The target is the molybdopterin synthase sulfur carrier subunit from seed plants.

Target sequence: MDKEVITKIESDDTSSVEIKVLLFARARELAGVPDLTLKMPSGSTTQKCMDELVLKFPSLEEVRCCVVLALNEEYTTDSAIVQHRDELAIIPPISGG

Starting nanobody, numbered sequentially along the chain: QVQLVESGGGLVQSGDSLRLSCTASGRTFDILSTGWYRQAPGKRRELVADINDDGITNYADSVKGRFTISRDNTKDTVYLQMNSLKPEDTAVYYCNALLEIGPPDYWGKGTQVTVSS

Structure prediction before any mutation:
């Protein structure tokens, strides 16, 4: 990444959000990392976040149908809207590991 | 690993300005976003402002119009310009670096900002 130029945006730019994704158990094994940050358009659902994760890590398709999702340590559905700096946990259904 | 060093905190009067700096070192090319959180006594740590590698910024509602975050990529340094300071801005300000992939966020040790009325 070219970091030689300072970009300064004075207006509040809420067109995108960044969330932390926490991967547990089989999901962690398939992705090869325990967590990552996703940039998502503002208004994105947890389902859209999962779509993006599978694009980055195709192996996650194995568990996609079966994971439980949590936002900020509370179980959620695939239709919840993620907010800037939310933490989304991807929890496969097998006994936690 | 990334190390973050904050500077620029201090004691000021209501209405004054301060500029905080956060300089990153180590494996800085992995940093997706750098920003500032603050924690007042008895309160939860809250996001104040951050800036990502594309220059997109986010601000807490309580600081919009008064604080400006900016980045100098040639120095791996992020600045928080704090104008029109109020006593409610009194807190320890922490620099935070968020990586795209990997371990938990990196945090600085914090710098105290105290705004007297």
């Amino acid at each position: 990444m070219d970091k030689e130029v300072i970009t300064k945006i004075e207006s509040d730019d809420t067109s995108s959000v960044e969330i932390k994704v926490l991967l547990f158990a089989r999901a962690r094994e398939l992705a090869g990392v325990p967590d990552l940050t996703l940039k998502m358009p503002s208004g994105s659902t947890t389902q859209k976040c999962m779509d993006e994760l599978v694009l980055k890590f195709p192996s996650l398709e194995e568990v996609r149908c079966c994971v439980v999702l949590a936002l900020n340590e509370e179980y959620t559905t695939d239709s919840a809207i993620v907010q800037h700096r939310d933490e989304l946990a991807i929890i496969p259904p097998i006994s936690g590991g | 690993q990334v190390q973050l060093v904050e500077s620029g905190g201090g004691l000021v009067q209501s209405g004054d300005s301060l500029r905080l700096s956060c300089t990153a070192s180590g494996r800085t090319f992995d940093i997706l976003s750098t920003g500032w959180y603050r924690q007042a006594p008895g309160k939860r740590r809250e996001l104040v402002a951050d800036i990502n590698d594309d220059g997109i910024t986010n601000y807490a509602d309580s600081v919009k119009g008064r604080f400006t975050i900016s980045r100098d990529n040639t120095k791996d340094t992020v600045y928080l310009q704090m104008n029109s300071l109020k006593p409610e801005d009194t807190a320890v300000y922490y620099c935070n670096a968020l990586l795209e992939i990997g371990p938990p966020d990196y945090w600085g040790k914090g710098t105290q900002v105290t705004v007297s009325s």

All structures and changes in binding described here are computed, and none has been measured.

D50N+I51T+I101V is disfavored by the calculation, so the starting nanobody remains the parent. In the parent, Asp50 forms a salt bridge with the target's Arg85 and a hydrogen bond with its His84, while Ile51 and Ile101 make little or no contact. The design cannot be placed reliably, so its contacts are unknown, but neutral asparagine could not keep the charge pairing.

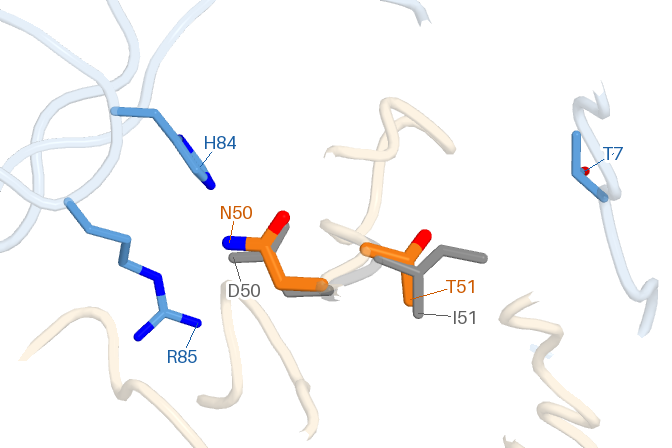
D50N+I51T laid onto the parent's pose near target His84 and Arg85, with old side chains gray, new ones orange and target residues blue. Throughout, dashed lines are the polar contacts of just the one model drawn; the text follows the consensus of the predictions, so the two can differ.

I31A+Y59L+D105N comes out behind in the prediction, with no dependable binding geometry. Ile31 and Tyr59 have little to do with the target in the parent, but Asp105 in CDR3 pairs with the target's Lys20. Losing that charge is a plausible cost.

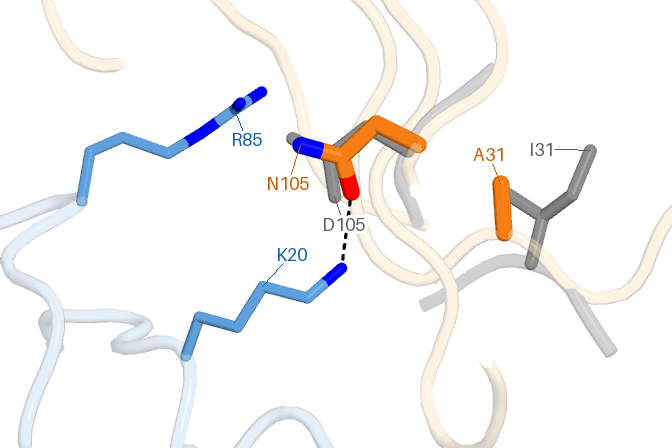
D105N+I31A with target Lys20 and Arg85.

Predicted affinity decreases with D53E+G55Y+D105Q, and the pose is again uncertain. The replacements lengthen the CDR2 partner of the target's Lys39, put a ring where Gly55 grazes its Thr7, and neutralize the partner of its Lys20. Both amides tried at binder position 105 fit a preference for charge, though neither is tested alone.

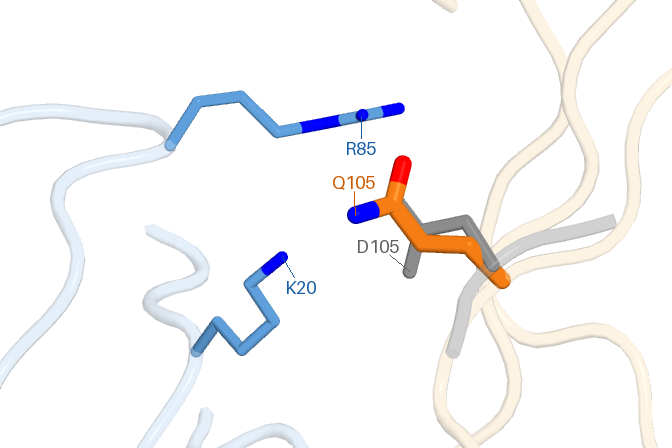
D105Q with target Lys20 and Arg85.

L32Y+N58V+E100I is expected to reduce affinity. The parent's Leu32 in CDR1 rests against the target's Glu18, Thr37 and Lys39, and Asn58 hydrogen-bonds to its His84. Tyrosine may crowd the first site, and valine cannot make that bond. Glu100 binds the target's Thr37 through backbone, making its replacement harder to judge without a trustworthy pose.

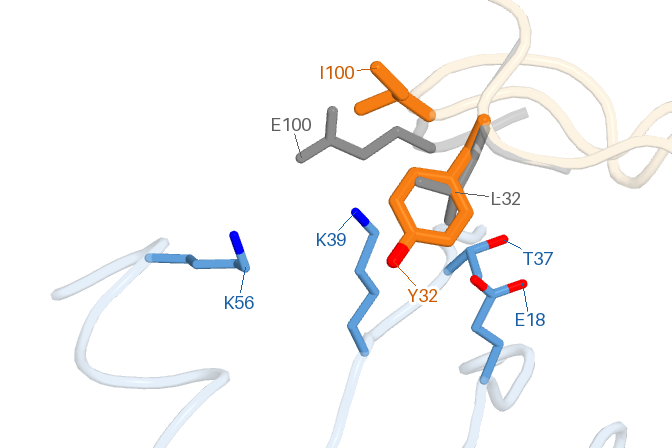
L32Y+E100I laid onto the parent's pose near target Glu18, Thr37 and Lys39.

The calculation disfavors N52W+G55L+N96Y and finds no convincing placement for it. The parent's Asn52 and Asn96 hydrogen-bond to the target's Glu18 and Arg85, respectively. Large rings may fit poorly in these small polar sites, and leucine adds further bulk in place of Gly55.

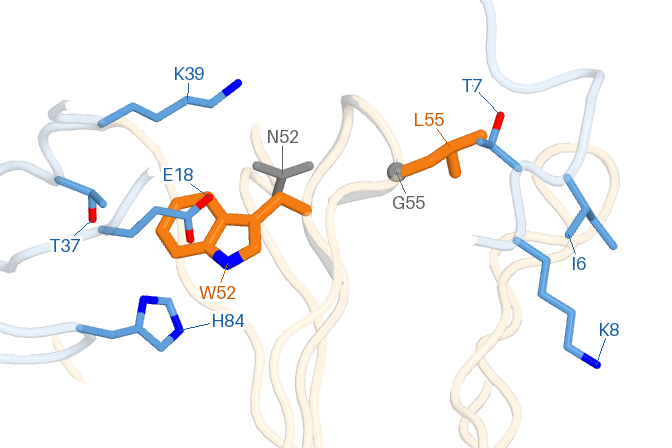
N52W+G55L laid onto the parent's pose near target Thr7, Glu18 and Lys39.

I56D+L98E+I101T comes out behind in the prediction, its pose unresolved. Three hydrophobic side chains become polar. Ile56 lies against the target's Asp13, which could repel an aspartate, and Leu98 covers its Thr37 and Arg85, where a glutamate may be costly to bury.

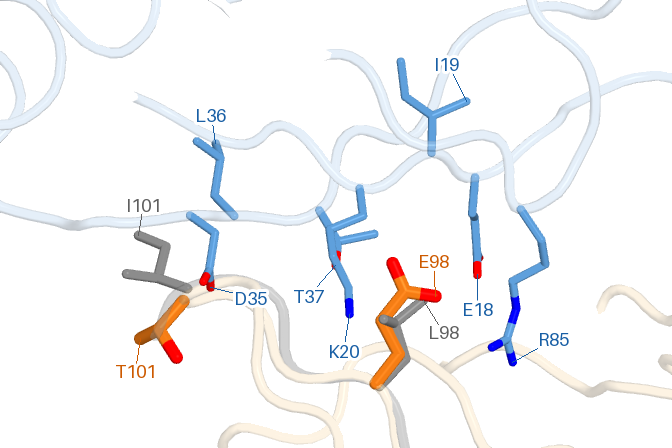
L98E+I101T laid onto the parent's pose near target Glu18, Thr37 and Arg85.

With L98F+P104Y, predicted affinity decreases and no reliable complex emerges. Phenylalanine keeps binder position 98 hydrophobic but changes the shape presented to the target's Thr37 and Arg85. Pro104 only brushes the target's Lys20 and Asp35, though its rigidity may help organize CDR3.

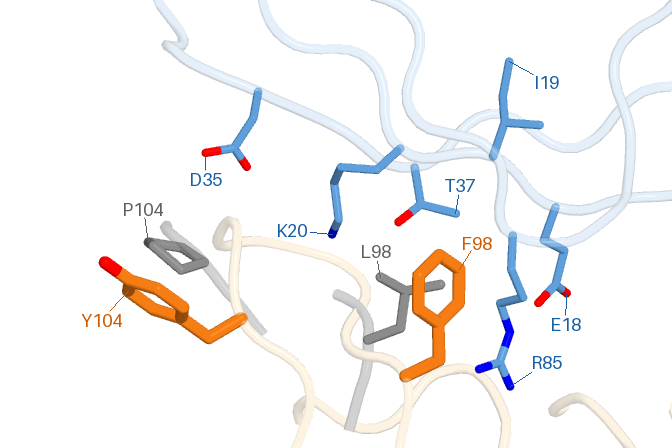
L98F+P104Y with target Lys20, Asp35, Thr37 and Arg85.

D54E+N58Y+Y59W is favored by the calculation and becomes the parent. Asn58 reached only the target's His84, whereas Tyr58 lies against Ile9, Ser11 and His84 and hydrogen-bonds to the backbone of Ser16. Tyr59 merely grazed the target's Asp12, whereas Trp59 covers Glu10, Ser11 and Asp12 and pairs backbone to backbone with Glu10. The broad rings appear to extend the interface along this stretch.

The pose also shifts, bringing the binder's Leu47 against the target's Ile9 and Arg85, and its Asp53 near the like-charged Glu18. Glu54 lacks the salt bridge that Asp54 made with the target's Lys39, and Leu32 keeps only its contact with Thr37.

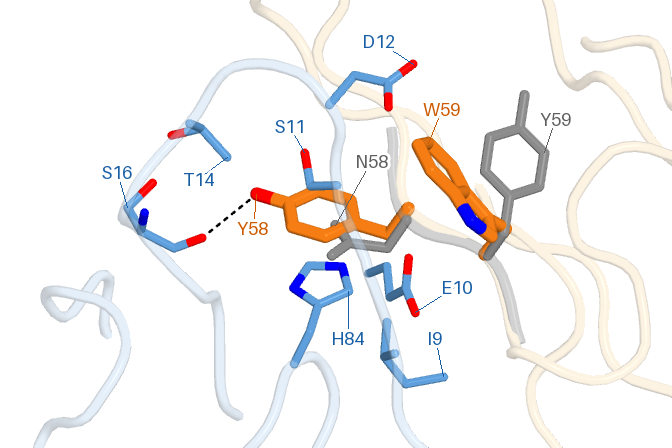
N58Y+Y59W, with the old binder laid onto the new pose, beside target Ile9, Glu10, Ser11, Asp12 and His84.

Y58I+N96I+G102M is strongly disfavored by the calculation, leaving no credible pose. Isoleucine offers neither the ring and hydroxyl of Tyr58 nor the side-chain hydrogen bonding that suits Asn96 to the target's Arg85. Methionine may also distort CDR3 where the backbone of Gly102 binds the target's Lys20 and Asp35.

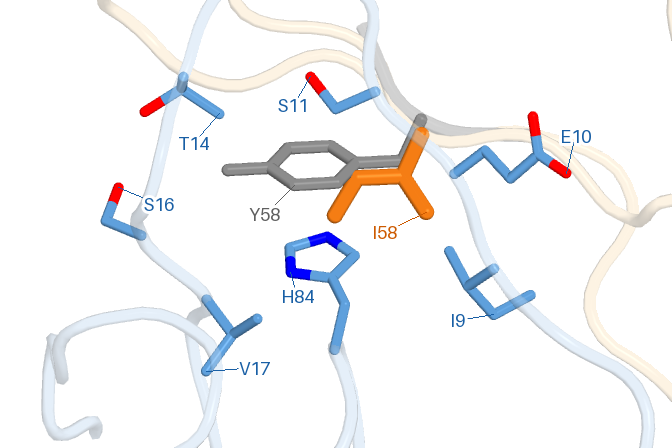
Y58I laid onto the parent's pose near target Ile9, Ser11, Ser16 and His84.

Predicted affinity decreases sharply with Y58N+W59Y+I101T. This design restores the original residues at binder positions 58 and 59, giving up the side chains that cover the target from Ile9 to Asp12. It also makes Ile101 polar, at the edge of the target's Val33, Asp35 and Leu36. Where it would sit is unclear.

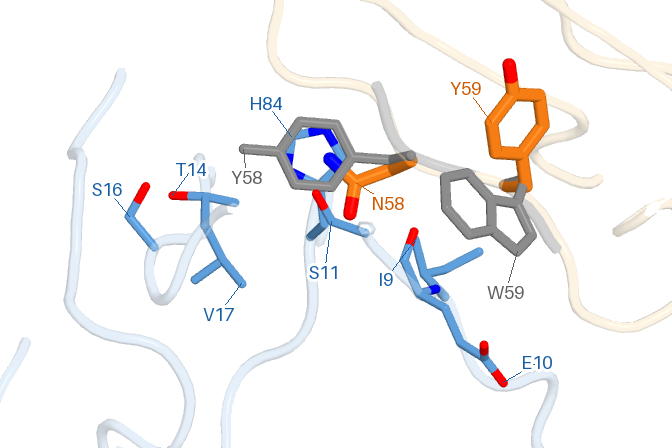
Y58N+W59Y laid onto the parent's pose near target Ile9, Glu10, Ser11 and His84.

L32I+D50G+L98R comes out far behind in the prediction and has no settled pose. Isoleucine is a modest change beside the target's Thr37, but glycine removes the side chain that binds its His84 and Arg85. Arginine at binder position 98 would put positive charge next to the target's Lys20 and Arg85. Either of the latter two replacements could be costly.

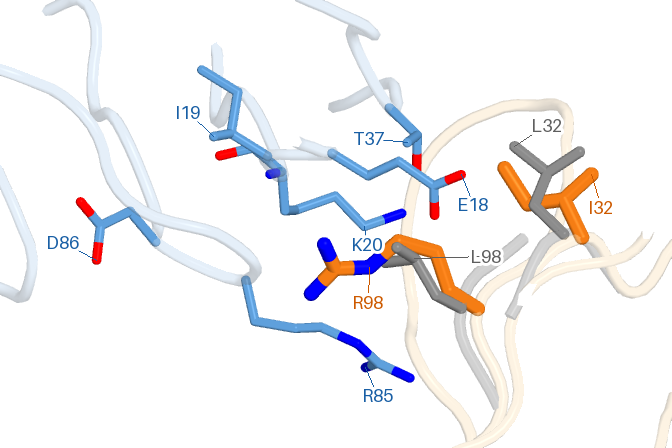
L98R+L32I laid onto the parent's pose near target Lys20, Thr37 and Arg85.

Y58N+W59Y alone is expected to reduce affinity. Asn58 returns to contacting only the target's His84, and Tyr59 has no lasting contact. The binder's Leu47 leaves the target's Ile9, and its Asp61 loses a backbone bond to Lys8. Since Glu54 is retained, this isolates a benefit from Tyr58 and Trp59 as a pair. The steeper loss when I101T is included suggests that Ile101 matters too, although its slight contacts do not explain why.

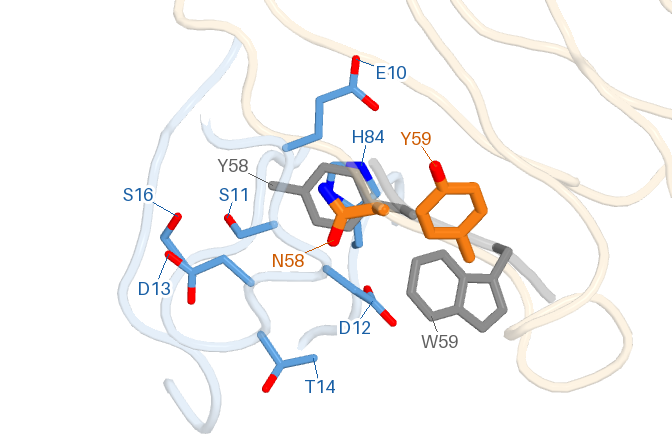
Y58N+W59Y with target Glu10, Ser11, Asp12 and His84.

L99R+E100Y is disfavored by the calculation. Both CDR3 positions keep their backbone bonds to the target's Thr37, but position 99 loses the one to Lys20, and neither new side chain adds a contact. The binder's Asp50 and Asp105 now approach the target's Glu18 and Glu87, respectively. These repulsions may outweigh the relief of its Asp53 moving away from Glu18.

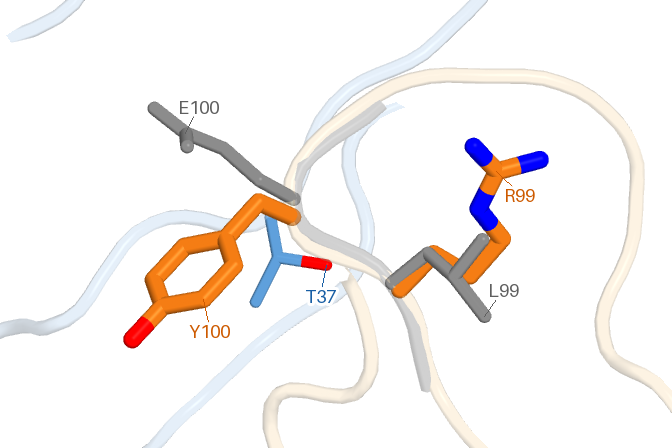
E100Y+L99R with target Thr37.

Predicted affinity increases with L32V+D53N, which becomes the parent. Valine keeps leucine's contact with the target's Thr37. Asn53 gives up the salt bridge to the target's Lys39 but also ends the repulsion from its Glu18, and the binder's Ser33 switches its hydrogen bond from Glu18 to Arg85. Removing an awkward charge may be worth the lost bridge, though the two replacements are not separated.

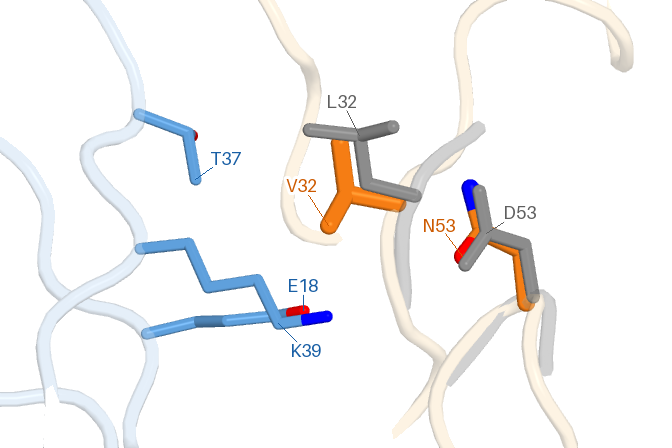
L32V+D53N with target Glu18, Thr37 and Lys39.

D50S+L98M+P104A is expected to reduce affinity greatly, and its placement is unreliable. Serine cannot sustain the salt bridge of Asp50 with the target's Arg85. Flexible methionine replaces Leu98 against the target's Lys20, Thr37 and Arg85, and alanine shrinks Pro104, which in this parent meets Lys20 and Glu87. Any of these could loosen the fit.

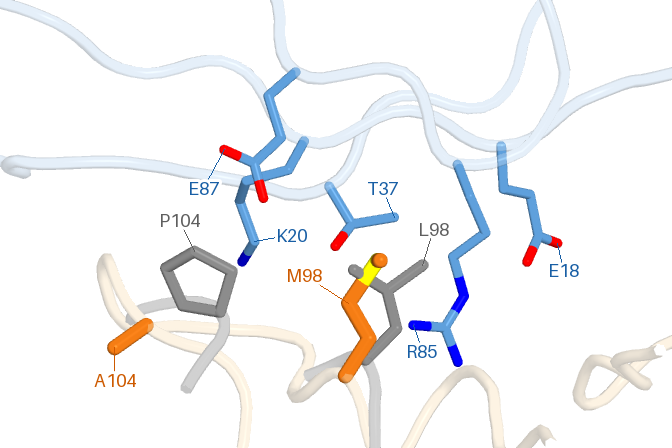
L98M+P104A laid onto the parent's pose near target Lys20, Thr37, Arg85 and Glu87.

F29S+I56T+A97L comes out ahead in the prediction and is carried forward. Binder position 29 remains clear of the target, Thr56 touches its Asp13 as isoleucine did, and position 97 still only skims its Arg85. The binder's Asp61 moves away from the like-charged target Glu10, while its Lys64 loses packing with Glu10 and its Thr57 loses a bond to Ser11. These contacts do not clearly explain the gain.

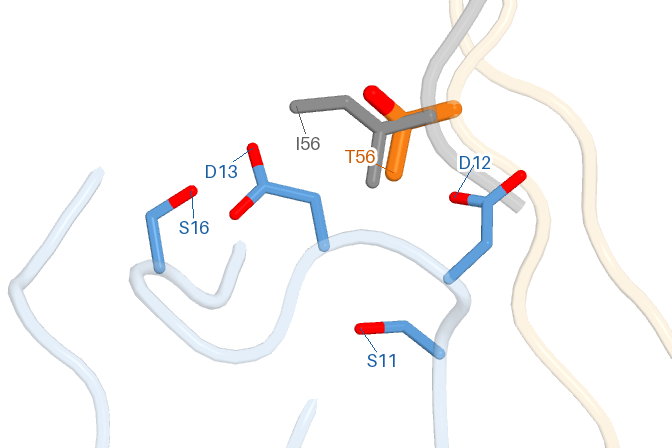
I56T with target Ser11, Asp12 and Asp13.

T57N+E100M leaves predicted affinity essentially unchanged, and the parent is kept. Asn57 preserves the backbone bonds to the target's Asp12 but loses the one from threonine's side chain. Met100 keeps the backbone pairing with the target's Thr37. Both sites probably tolerate these replacements because they bind mainly through backbone.

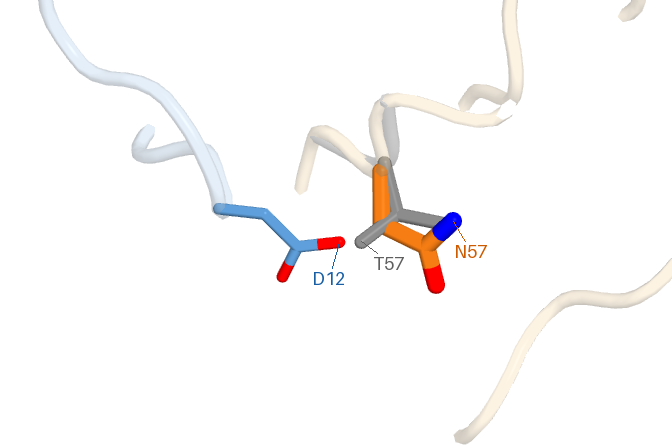
T57N with target Asp12.

The best design overall carries F29S+L32V+D53N+D54E+I56T+N58Y+Y59W+A97L. It comes out far ahead of the starting nanobody in the prediction, with a confidently modelled interface in which Glu54 does form a salt bridge with the target's Lys39.

Final sequence: QVQLVESGGGLVQSGDSLRLSCTASGRTSDIVSTGWYRQAPGKRRELVADINNEGTTYWADSVKGRFTISRDNTKDTVYLQMNSLKPEDTAVYYCNLLLEIGPPDYWGKGTQVTVSS

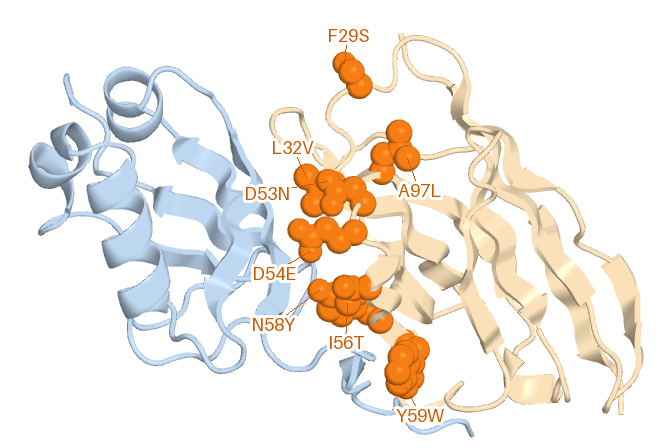
The whole final complex, with the target pale blue, the binder pale orange and side chains that differ from the start as orange spheres.

The predictions favor a binder that covers the target's Ile9 to Asp12 and His84 with large aromatic side chains. The pair Tyr58 and Trp59 is the best-supported gain, accompanied by framework Leu47 and backbone bonds from binder positions 57, 59 and 61. Around the target's Arg85, they favor acidic Asp50 and hydrogen-bonding Ser33, Tyr37 and Asn96. Along its Lys20 and Thr37, they favor aliphatic Val32 and Leu98, compact Pro104, and a CDR3 shape that preserves the backbone bonds from positions 99, 100 and 102.

The predictions argue against a negative charge at binder position 53, near the target's Glu18, and against neutralizing Asp50 or Asp105, replacing Leu98, making Ile101 polar, or putting bulky rings in place of Asn52 and Asn96. Most of these cautions rest on combined replacements, so the cost of each alone remains uncertain.